An antibody approaching this site on a bacterial plasmid stabilization protein has to deal with several kinds of chemistry at once. The edge of a strand offers backbone hydrogen bonds, while the helices beside it mix aromatic and aliphatic side chains with charges of both signs.

The target sequence is: MQIYFTENFKKKFNKLPGKIQDKFEKRLDMFIKTPSHPFLKVHPLRGNLIGYRAFSVTGDYRVVYKLIDKNSAKFISIGTHAQVYE

The starting antibody Fv is: VH: QVQLVQSGAEVKKPGSSVKVSCKASGGTYDRYIDGWVRQAPGQGLEWVGSVLPDSGTANYARKFQGRVTITADKSSNIAYMELTSLRFEDTAVYYCARNNLPGKSGTGGITYYYFAVWGQGTTVTVSS VL: QSALTQPPSASGSPGQSVTISCTGTYNNGREIKSVSWYQQHAGKVPKLMIFEVNKRPSGVPDRFSGSKSGNTASLTVSGLQAEDEADYYCSSSGFLSTRMVFGGGTKLTVL

Backbone model:
């Protein structure tokens, strides 16, 4: 899986606590190797985020992404559940 | 294999500007980062700034912010560092350096990077 | 981003091992992740010796090794030789960032 990062994602990532940044890097490795891995809890989004998907970094933190094609994803945002869905 | 060749030595007066060029040859990669590192006489290596040629995104060390501009022309494989309002303490050897990205396996953007290839250095002397 | 701290000097006799430390964190307290090491002989350009903590470029002898534990990275030079006498710099970059920092350098003397 090839991953691309938006400027919004980079901005949000850089504001995260260091422990969350560490956890994201581990989940990124997992996503690249096995995008459907159960620990990621991947799910489609609805409403104004239809066409996007999310995966879990930790209990409260999510990554919002969109599949470009079957082998590529674009990471749009990262943050708490409230931050990324609103 | 990429080789980096820099422009020649420069002698400048305080308050003037210098623009150093760095031409890459002998290899081409789709994605890379261009960096600039300086070394004052008897001193250590100091990161000046880096640019991603694909997007033009650049970052500079805080002490150079406002005085340095780093650019890259991907079509010509030439990178530039311009330093303005020169001071005596800007006397140093200025290196360009490069690494090809991808960083982590499977990422299409920058991740962590390092400098695999270095230019020969350009001596900039600021004297009145 | 925080400075990387290295000892200003290190020394060893031929055939011994010497370890040079590099300690630092990112501004948010996160431990440094990707560390590289550069060798510079007097009057020469820097040369990459170690990247991604512990990987060697082609052509670098395997007596050069790297490791990291927490906030401290280490360069170990085993089987020390006279030509290893040089300045050594550690460096680290941020994830998804073009920013980078170098350590202050360590002068390695072969006795």

Nothing here is measured: the structures are modelled, and each effect comes from comparing predicted interfaces. Numbering runs sequentially along each chain. Antibody residues are marked heavy or light, and all others belong to the target.

The starting design is the first reference. Its heavy CDR3 runs along the target's N-terminal strand, and light CDR1 and CDR3 meet the helices.

Round 1 combines heavy K104R and G106T with light N28F and R30A. Heavy Lys104 forms salt bridges with Glu25 and Asp29, and heavy Gly106 pairs with the Ile3 backbone. Light Asn28 hydrogen bonds to Gln21, while light Arg30 rests against Gly18, Gln21 and Asp22 and bridges to Asp22 and Glu25. The variant is expected to be a much weaker binder, and the model cannot place it reliably. Removing an arginine from this acidic patch is a plausible cause, though any of the four mutations could contribute.

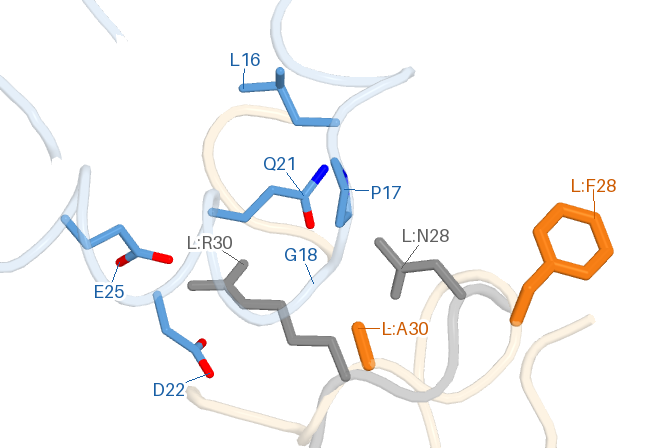
Light R30A and N28F, laid onto the earlier pose near Gln21, Asp22 and Glu25, with old side chains gray, new ones orange and target residues blue. Only one of the repeated predictions is pictured each time, with dashes for its possible hydrogen bonds; the discussion ignores those that don't recur across predictions.

Round 2 makes heavy G106D and G108F, replacing two glycines that both hydrogen bond to the Ile3 backbone. This gives a poorer predicted binder. The pose shifts and neither new residue holds a contact, which suggests that this pair of side chains disturbs the loop's fit against the strand.

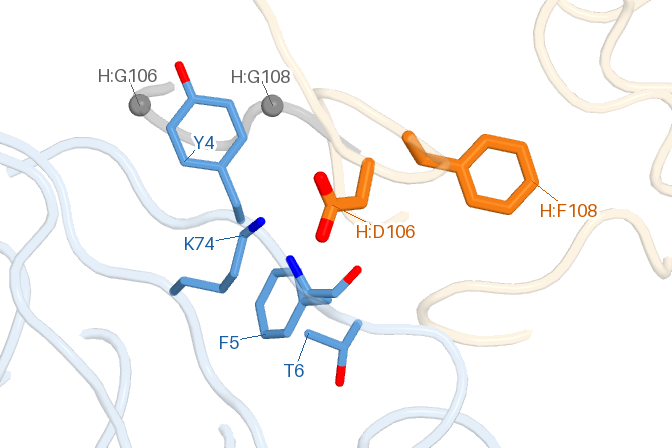
Heavy G106D and G108F near Tyr4, Phe5, Thr6 and Lys74, with the old binder laid onto the new pose.

In round 3, light N28S shortens the partner of Gln21, and light L96D changes a leucine lying against Phe5, Phe9 and Lys10. Together they are predicted to be very harmful. No dependable pose emerges, but burying a carboxylate against two phenylalanines would probably be costly, even with a lysine nearby.

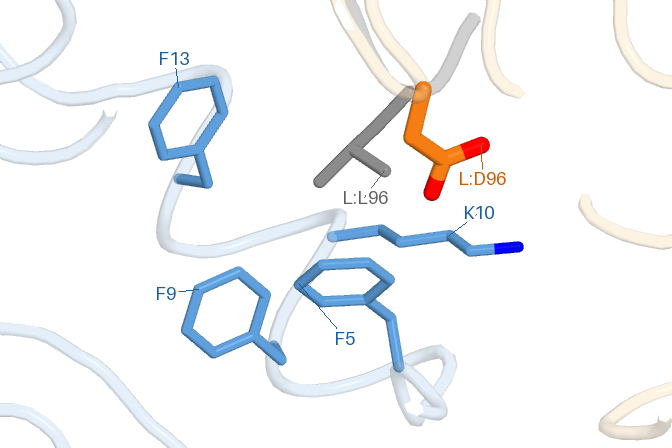
Light L96D beside Phe5, Phe9, Lys10 and Phe13.

Round 4 returns to the two glycines paired with Ile3, using heavy G106T and G108Y. The result is a far poorer predicted binder, with no settled placement. A branched residue and a large ring together may prevent the loop from lying along the strand.

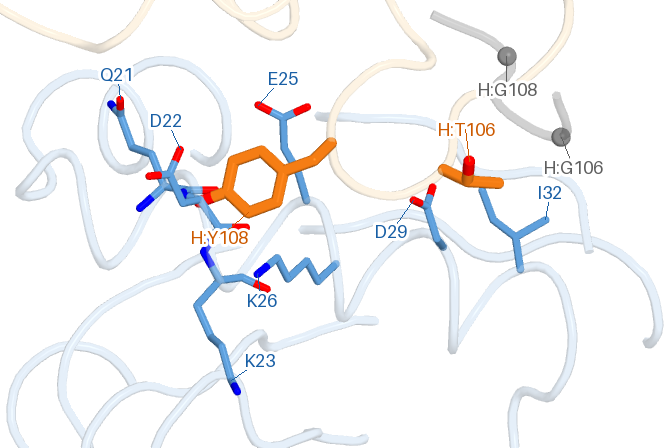
Heavy G108Y and G106T, laid onto the earlier pose, with Gln21, Asp22, Glu25, Asp29 and Ile32 drawn.

Round 5 tries heavy T107S, at a threonine touching Phe5, and light K33L, at a lysine salt-bridged to Asp22. A much weaker binder is expected, and its pose is uncertain. Serine lacks threonine's methyl group and leucine cannot pair with an acid, so either loss could matter.

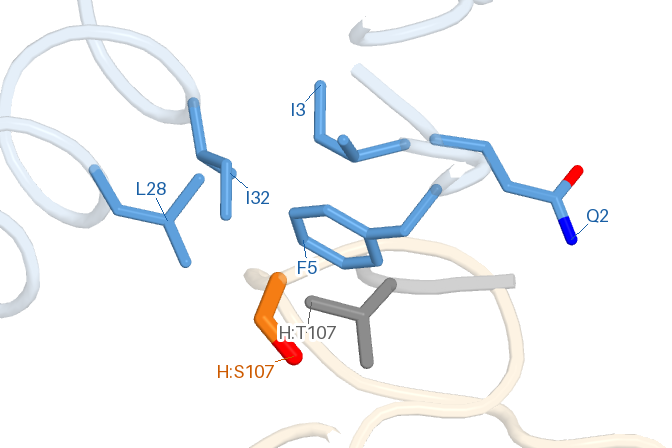
Heavy T107S among Gln2, Ile3, Phe5, Leu28 and Ile32.

Round 6 introduces heavy G106L and G109D. The first glycine pairs with the Ile3 backbone, and the second only grazes Ile3. The pair is predicted to be helpful and becomes the new reference. Heavy Leu106 has no lasting contact and heavy Gly108 loses its bond to Ile3, but heavy Asp109 takes over the backbone pairing, lies against Tyr4 and Phe5, and hydrogen bonds to the Phe5 backbone. The loop appears to grip the strand in a new register, although the two mutations are not tested separately.

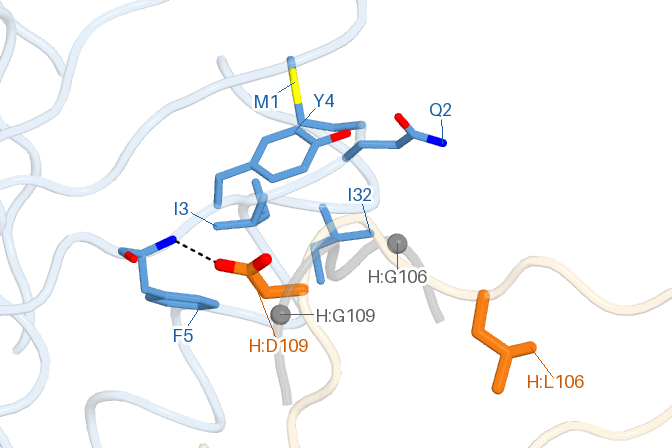
Heavy G109D and G106L along Met1 to Phe5, with Ile32 also drawn.

Round 7 applies heavy G108F and D109L. Heavy Gly108 now just brushes Gln2, Ile3 and Tyr4, whereas heavy Asp109 holds the strand as described. The variant is a much poorer predicted binder. The phenylalanine finds no steady partner and the leucine scarcely reaches Ile3, so the added hydrophobic bulk apparently cannot replace the lost hydrogen bonds.

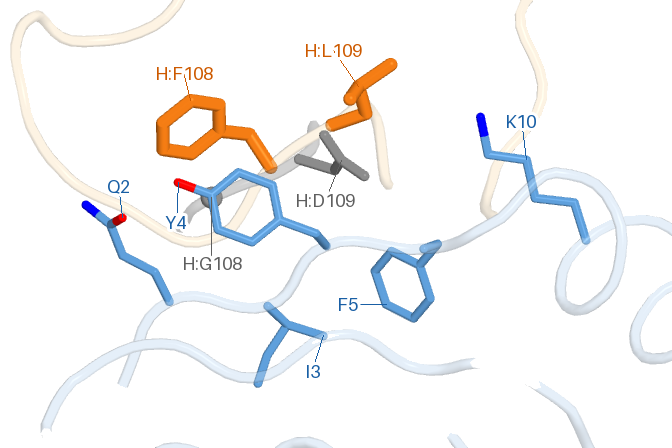
Heavy D109L and G108F near Gln2, Ile3, Tyr4, Phe5 and Lys10.

Round 8 makes heavy L106R and light G94I, at two positions with no consistent target contact. This design is expected to be a stronger binder, and both mutations are carried forward. Heavy Arg106 makes only a glancing contact with Gln2 and light Ile94 makes none, so the contacts do not explain the gain.

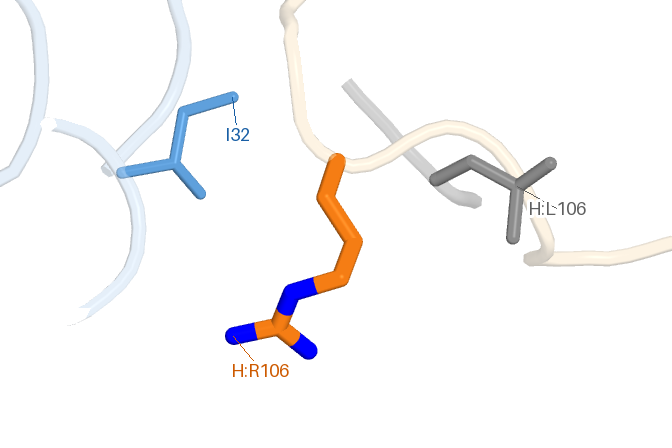
Heavy L106R with the target's Ile32.

Round 9 pairs heavy G108Y, at the glycine skimming the strand, with light R30Y, at the arginine that touches Gly18 and Gln21 and bridges to Asp22 and Glu25. The combination is predicted to be very harmful, and no credible pose results. As in round 1, the acidic patch loses a positive partner, though the heavy tyrosine may share responsibility.

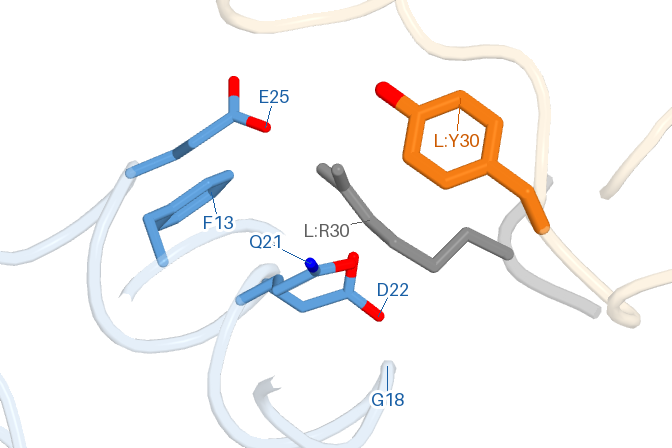
Light R30Y, laid onto the earlier pose, near Phe13, Gly18, Gln21, Asp22 and Glu25.

Round 10 brings heavy G103I, T107I and G108H together with light R99A. Heavy Thr107 and Gly108 lightly touch Gln2, Ile3 and Tyr4, and the other two residues have no regular contact. The outcome is a better predicted binder, which becomes the reference.

Heavy Ile107 now sits against Ile32. Heavy His108 lies on Gln2 and Tyr4, hydrogen bonds to Gln2 and pairs with the Ile3 backbone, while heavy Ile103 and light Ala99 stay off the target. The neighbours adjust too: heavy Arg106 gains a backbone bond to Ile3 and contact with Ile32, and heavy Asp109 trades Ile3 and Tyr4 for a salt bridge to Lys10. Heavy Arg31 loses touch with Tyr4. Histidine may suit this spot because it is both flat and polar, but the gain belongs to the four mutations jointly.

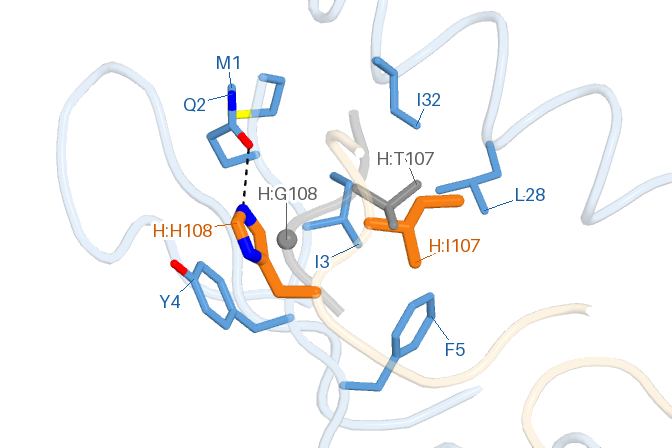
Heavy T107I and G108H beside Met1 to Phe5, Leu28 and Ile32.

Round 11 tests heavy D109E and light L96V. The aspartate touches Phe5 and bridges to Lys10, and the leucine rests on Phe5 and Phe9. Conservative as they are, these mutations yield a far poorer predicted binder. Heavy Glu109 keeps both partners and also leans on Lys10, while light Val96 touches Phe5, Lys10 and Phe13 but not Phe9. The contacts hardly account for so large a drop, though side-chain length may matter here.

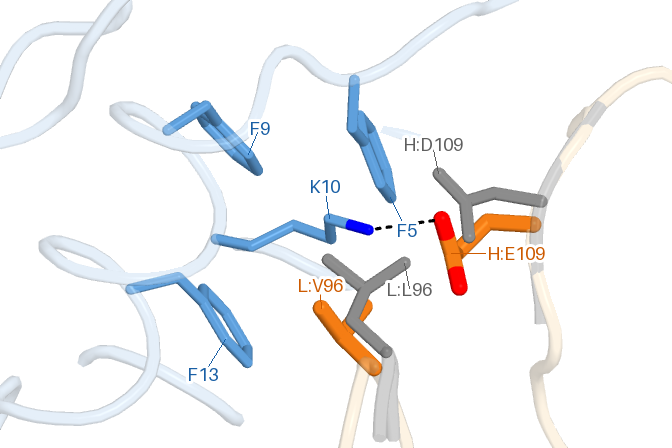
Light L96V and heavy D109E among Phe5, Phe9, Lys10 and Phe13.

Round 12 makes heavy R106E, H108T and D109N, plus light F95L. The three heavy residues hold the strand, Ile32 and Lys10, and light Phe95 lies against Phe13, Glu25 and Leu28. The variant is expected to bind much more weakly, and its position cannot be established. Two rings and a salt bridge go at once, along with a charge reversal, so no single cause stands out.

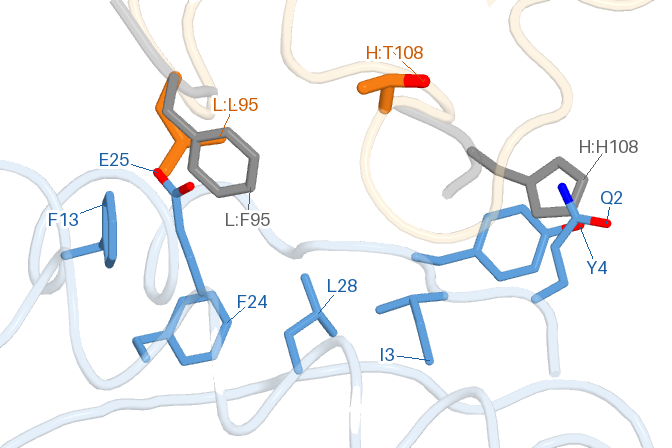
Light F95L and heavy H108T, with Gln2, Ile3, Tyr4, Phe13, Phe24, Glu25 and Leu28.

Round 13 rewrites the heavy segment that contacts Gln2 to Phe5, Lys10 and Ile32, with R106G, I107T, H108Y and D109E. This is predicted to be very harmful. In the heavy chain, Gly106 merely grazes Gln2, Thr107 hydrogen bonds to the Ile3 backbone, Tyr108 has no stable contact, and Glu109 retains only the Lys10 salt bridge. The loss of both backbone pairings and the Ile32 packing is the likely reason.

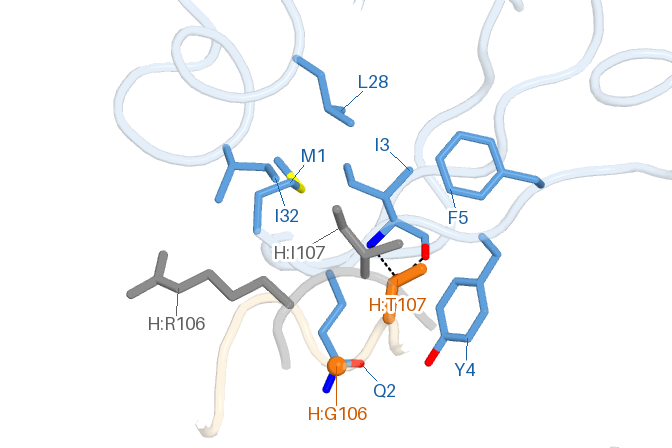
Heavy I107T and R106G near Met1 to Phe5, Leu28 and Ile32.

Round 14 uses heavy R106L and I107Y. Both original residues touch Ile32, and the arginine also pairs with the Ile3 backbone. The design is expected to be a much weaker binder. Yet heavy Leu106 keeps the backbone bond, heavy Tyr107 reaches Ile3, Phe5, Leu28 and Ile32, and heavy Ser105 and Asp109 gain contacts. Meanwhile, heavy His108 loses its hydrogen bond to Gln2, light Asn28 loses one to the Leu16 backbone, and light Arg30 stops packing against Asp22. The larger ring may fill its own niche at the expense of the wider fit.

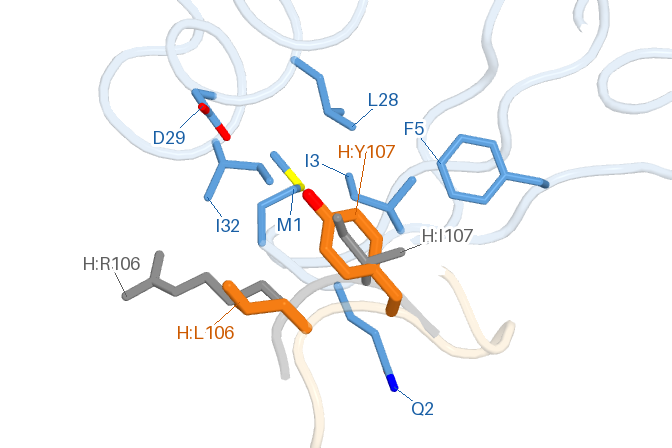
Heavy I107Y and R106L beside Gln2, Ile3, Phe5, Leu28 and Ile32.

Round 15 combines heavy R106M and H108S, both at residues paired with Ile3, with light N28Y and F95N. Light Asn28 hydrogen bonds to Gln21 and the Leu16 backbone, and light Phe95 covers Phe13, Glu25 and Leu28. A far poorer predicted binder results, without a trustworthy pose. Putting a small amide on that largely hydrophobic patch is one of several plausible causes.

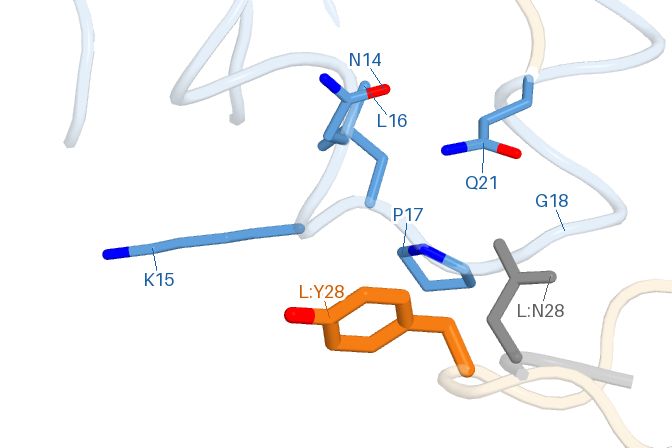
Light N28Y near Leu16, Pro17, Gly18 and Gln21.

Round 16 makes heavy Y112K, at a tyrosine that rests on and hydrogen bonds to Glu25, and light N28T, at the asparagine linking Leu16 and Gln21. The pair is predicted to be very harmful. Despite its complementary charge, heavy Lys112 forms no persistent contact. Light Thr28 pairs with the Gly18 backbone instead, and light Arg30 picks up a hydrogen bond to Gln21. These seem poor substitutes for the original bonds.

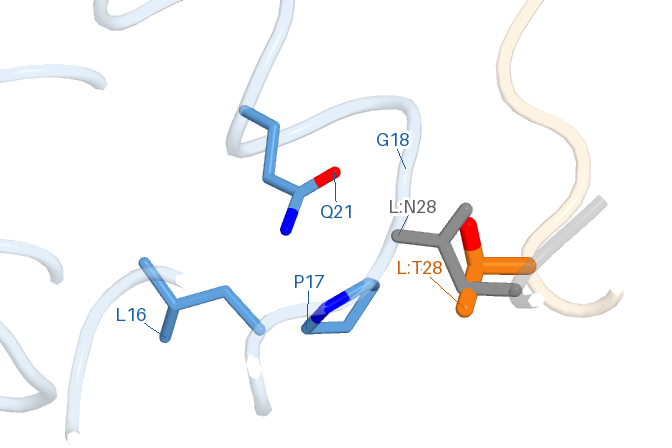
Light N28T beside Leu16, Pro17, Gly18 and Gln21.

The best design is therefore the one from round 10, a far better predicted binder than the start, with a confidently modelled interface. It carries heavy G103I, G106R, T107I, G108H and G109D, and light G94I and R99A.

Its sequence is: VH: QVQLVQSGAEVKKPGSSVKVSCKASGGTYDRYIDGWVRQAPGQGLEWVGSVLPDSGTANYARKFQGRVTITADKSSNIAYMELTSLRFEDTAVYYCARNNLPIKSRIHDITYYYFAVWGQGTTVTVSS VL: QSALTQPPSASGSPGQSVTISCTGTYNNGREIKSVSWYQQHAGKVPKLMIFEVNKRPSGVPDRFSGSKSGNTASLTVSGLQAEDEADYYCSSSIFLSTAMVFGGGTKLTVL

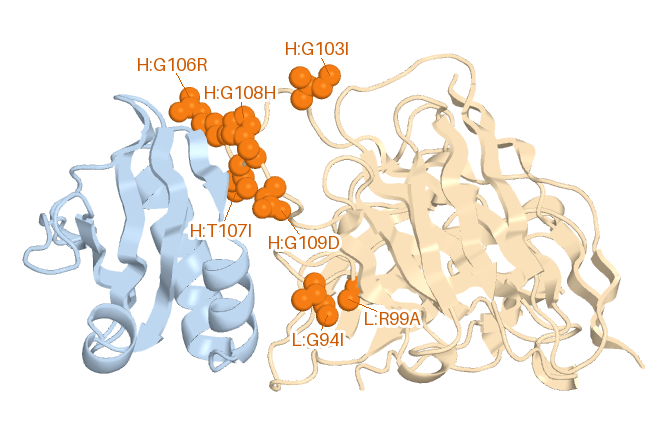
The final complex, with the target pale blue, the binder pale orange and the side chains that differ from the start as orange spheres.

The predictions favor a heavy CDR3 that pairs with the Ile3 backbone through positions 106 and 108. The preferred side chains there are arginine at 106 and isoleucine at 107 against Ile32, histidine at 108 for Gln2 and Tyr4, and a short acid at 109 for Phe5 and Lys10. On the helices, they favor hydrophobic light Phe95 and Leu96 over the target's phenylalanines, positive light Arg30 and Lys33 facing the acidic patch, heavy Tyr112 on Glu25, and the amide of light Asn28 between Leu16 and Gln21.

They disfavor variants with phenylalanine or tyrosine at heavy 108, tyrosine at heavy 107, polar residues at light 95 or 96, or neutral replacements for light Arg30 or Lys33. Because mutations always come in groups, these preferences are inferences, and neither a conservative substitution nor a gain in local contacts guarantees a better predicted binder.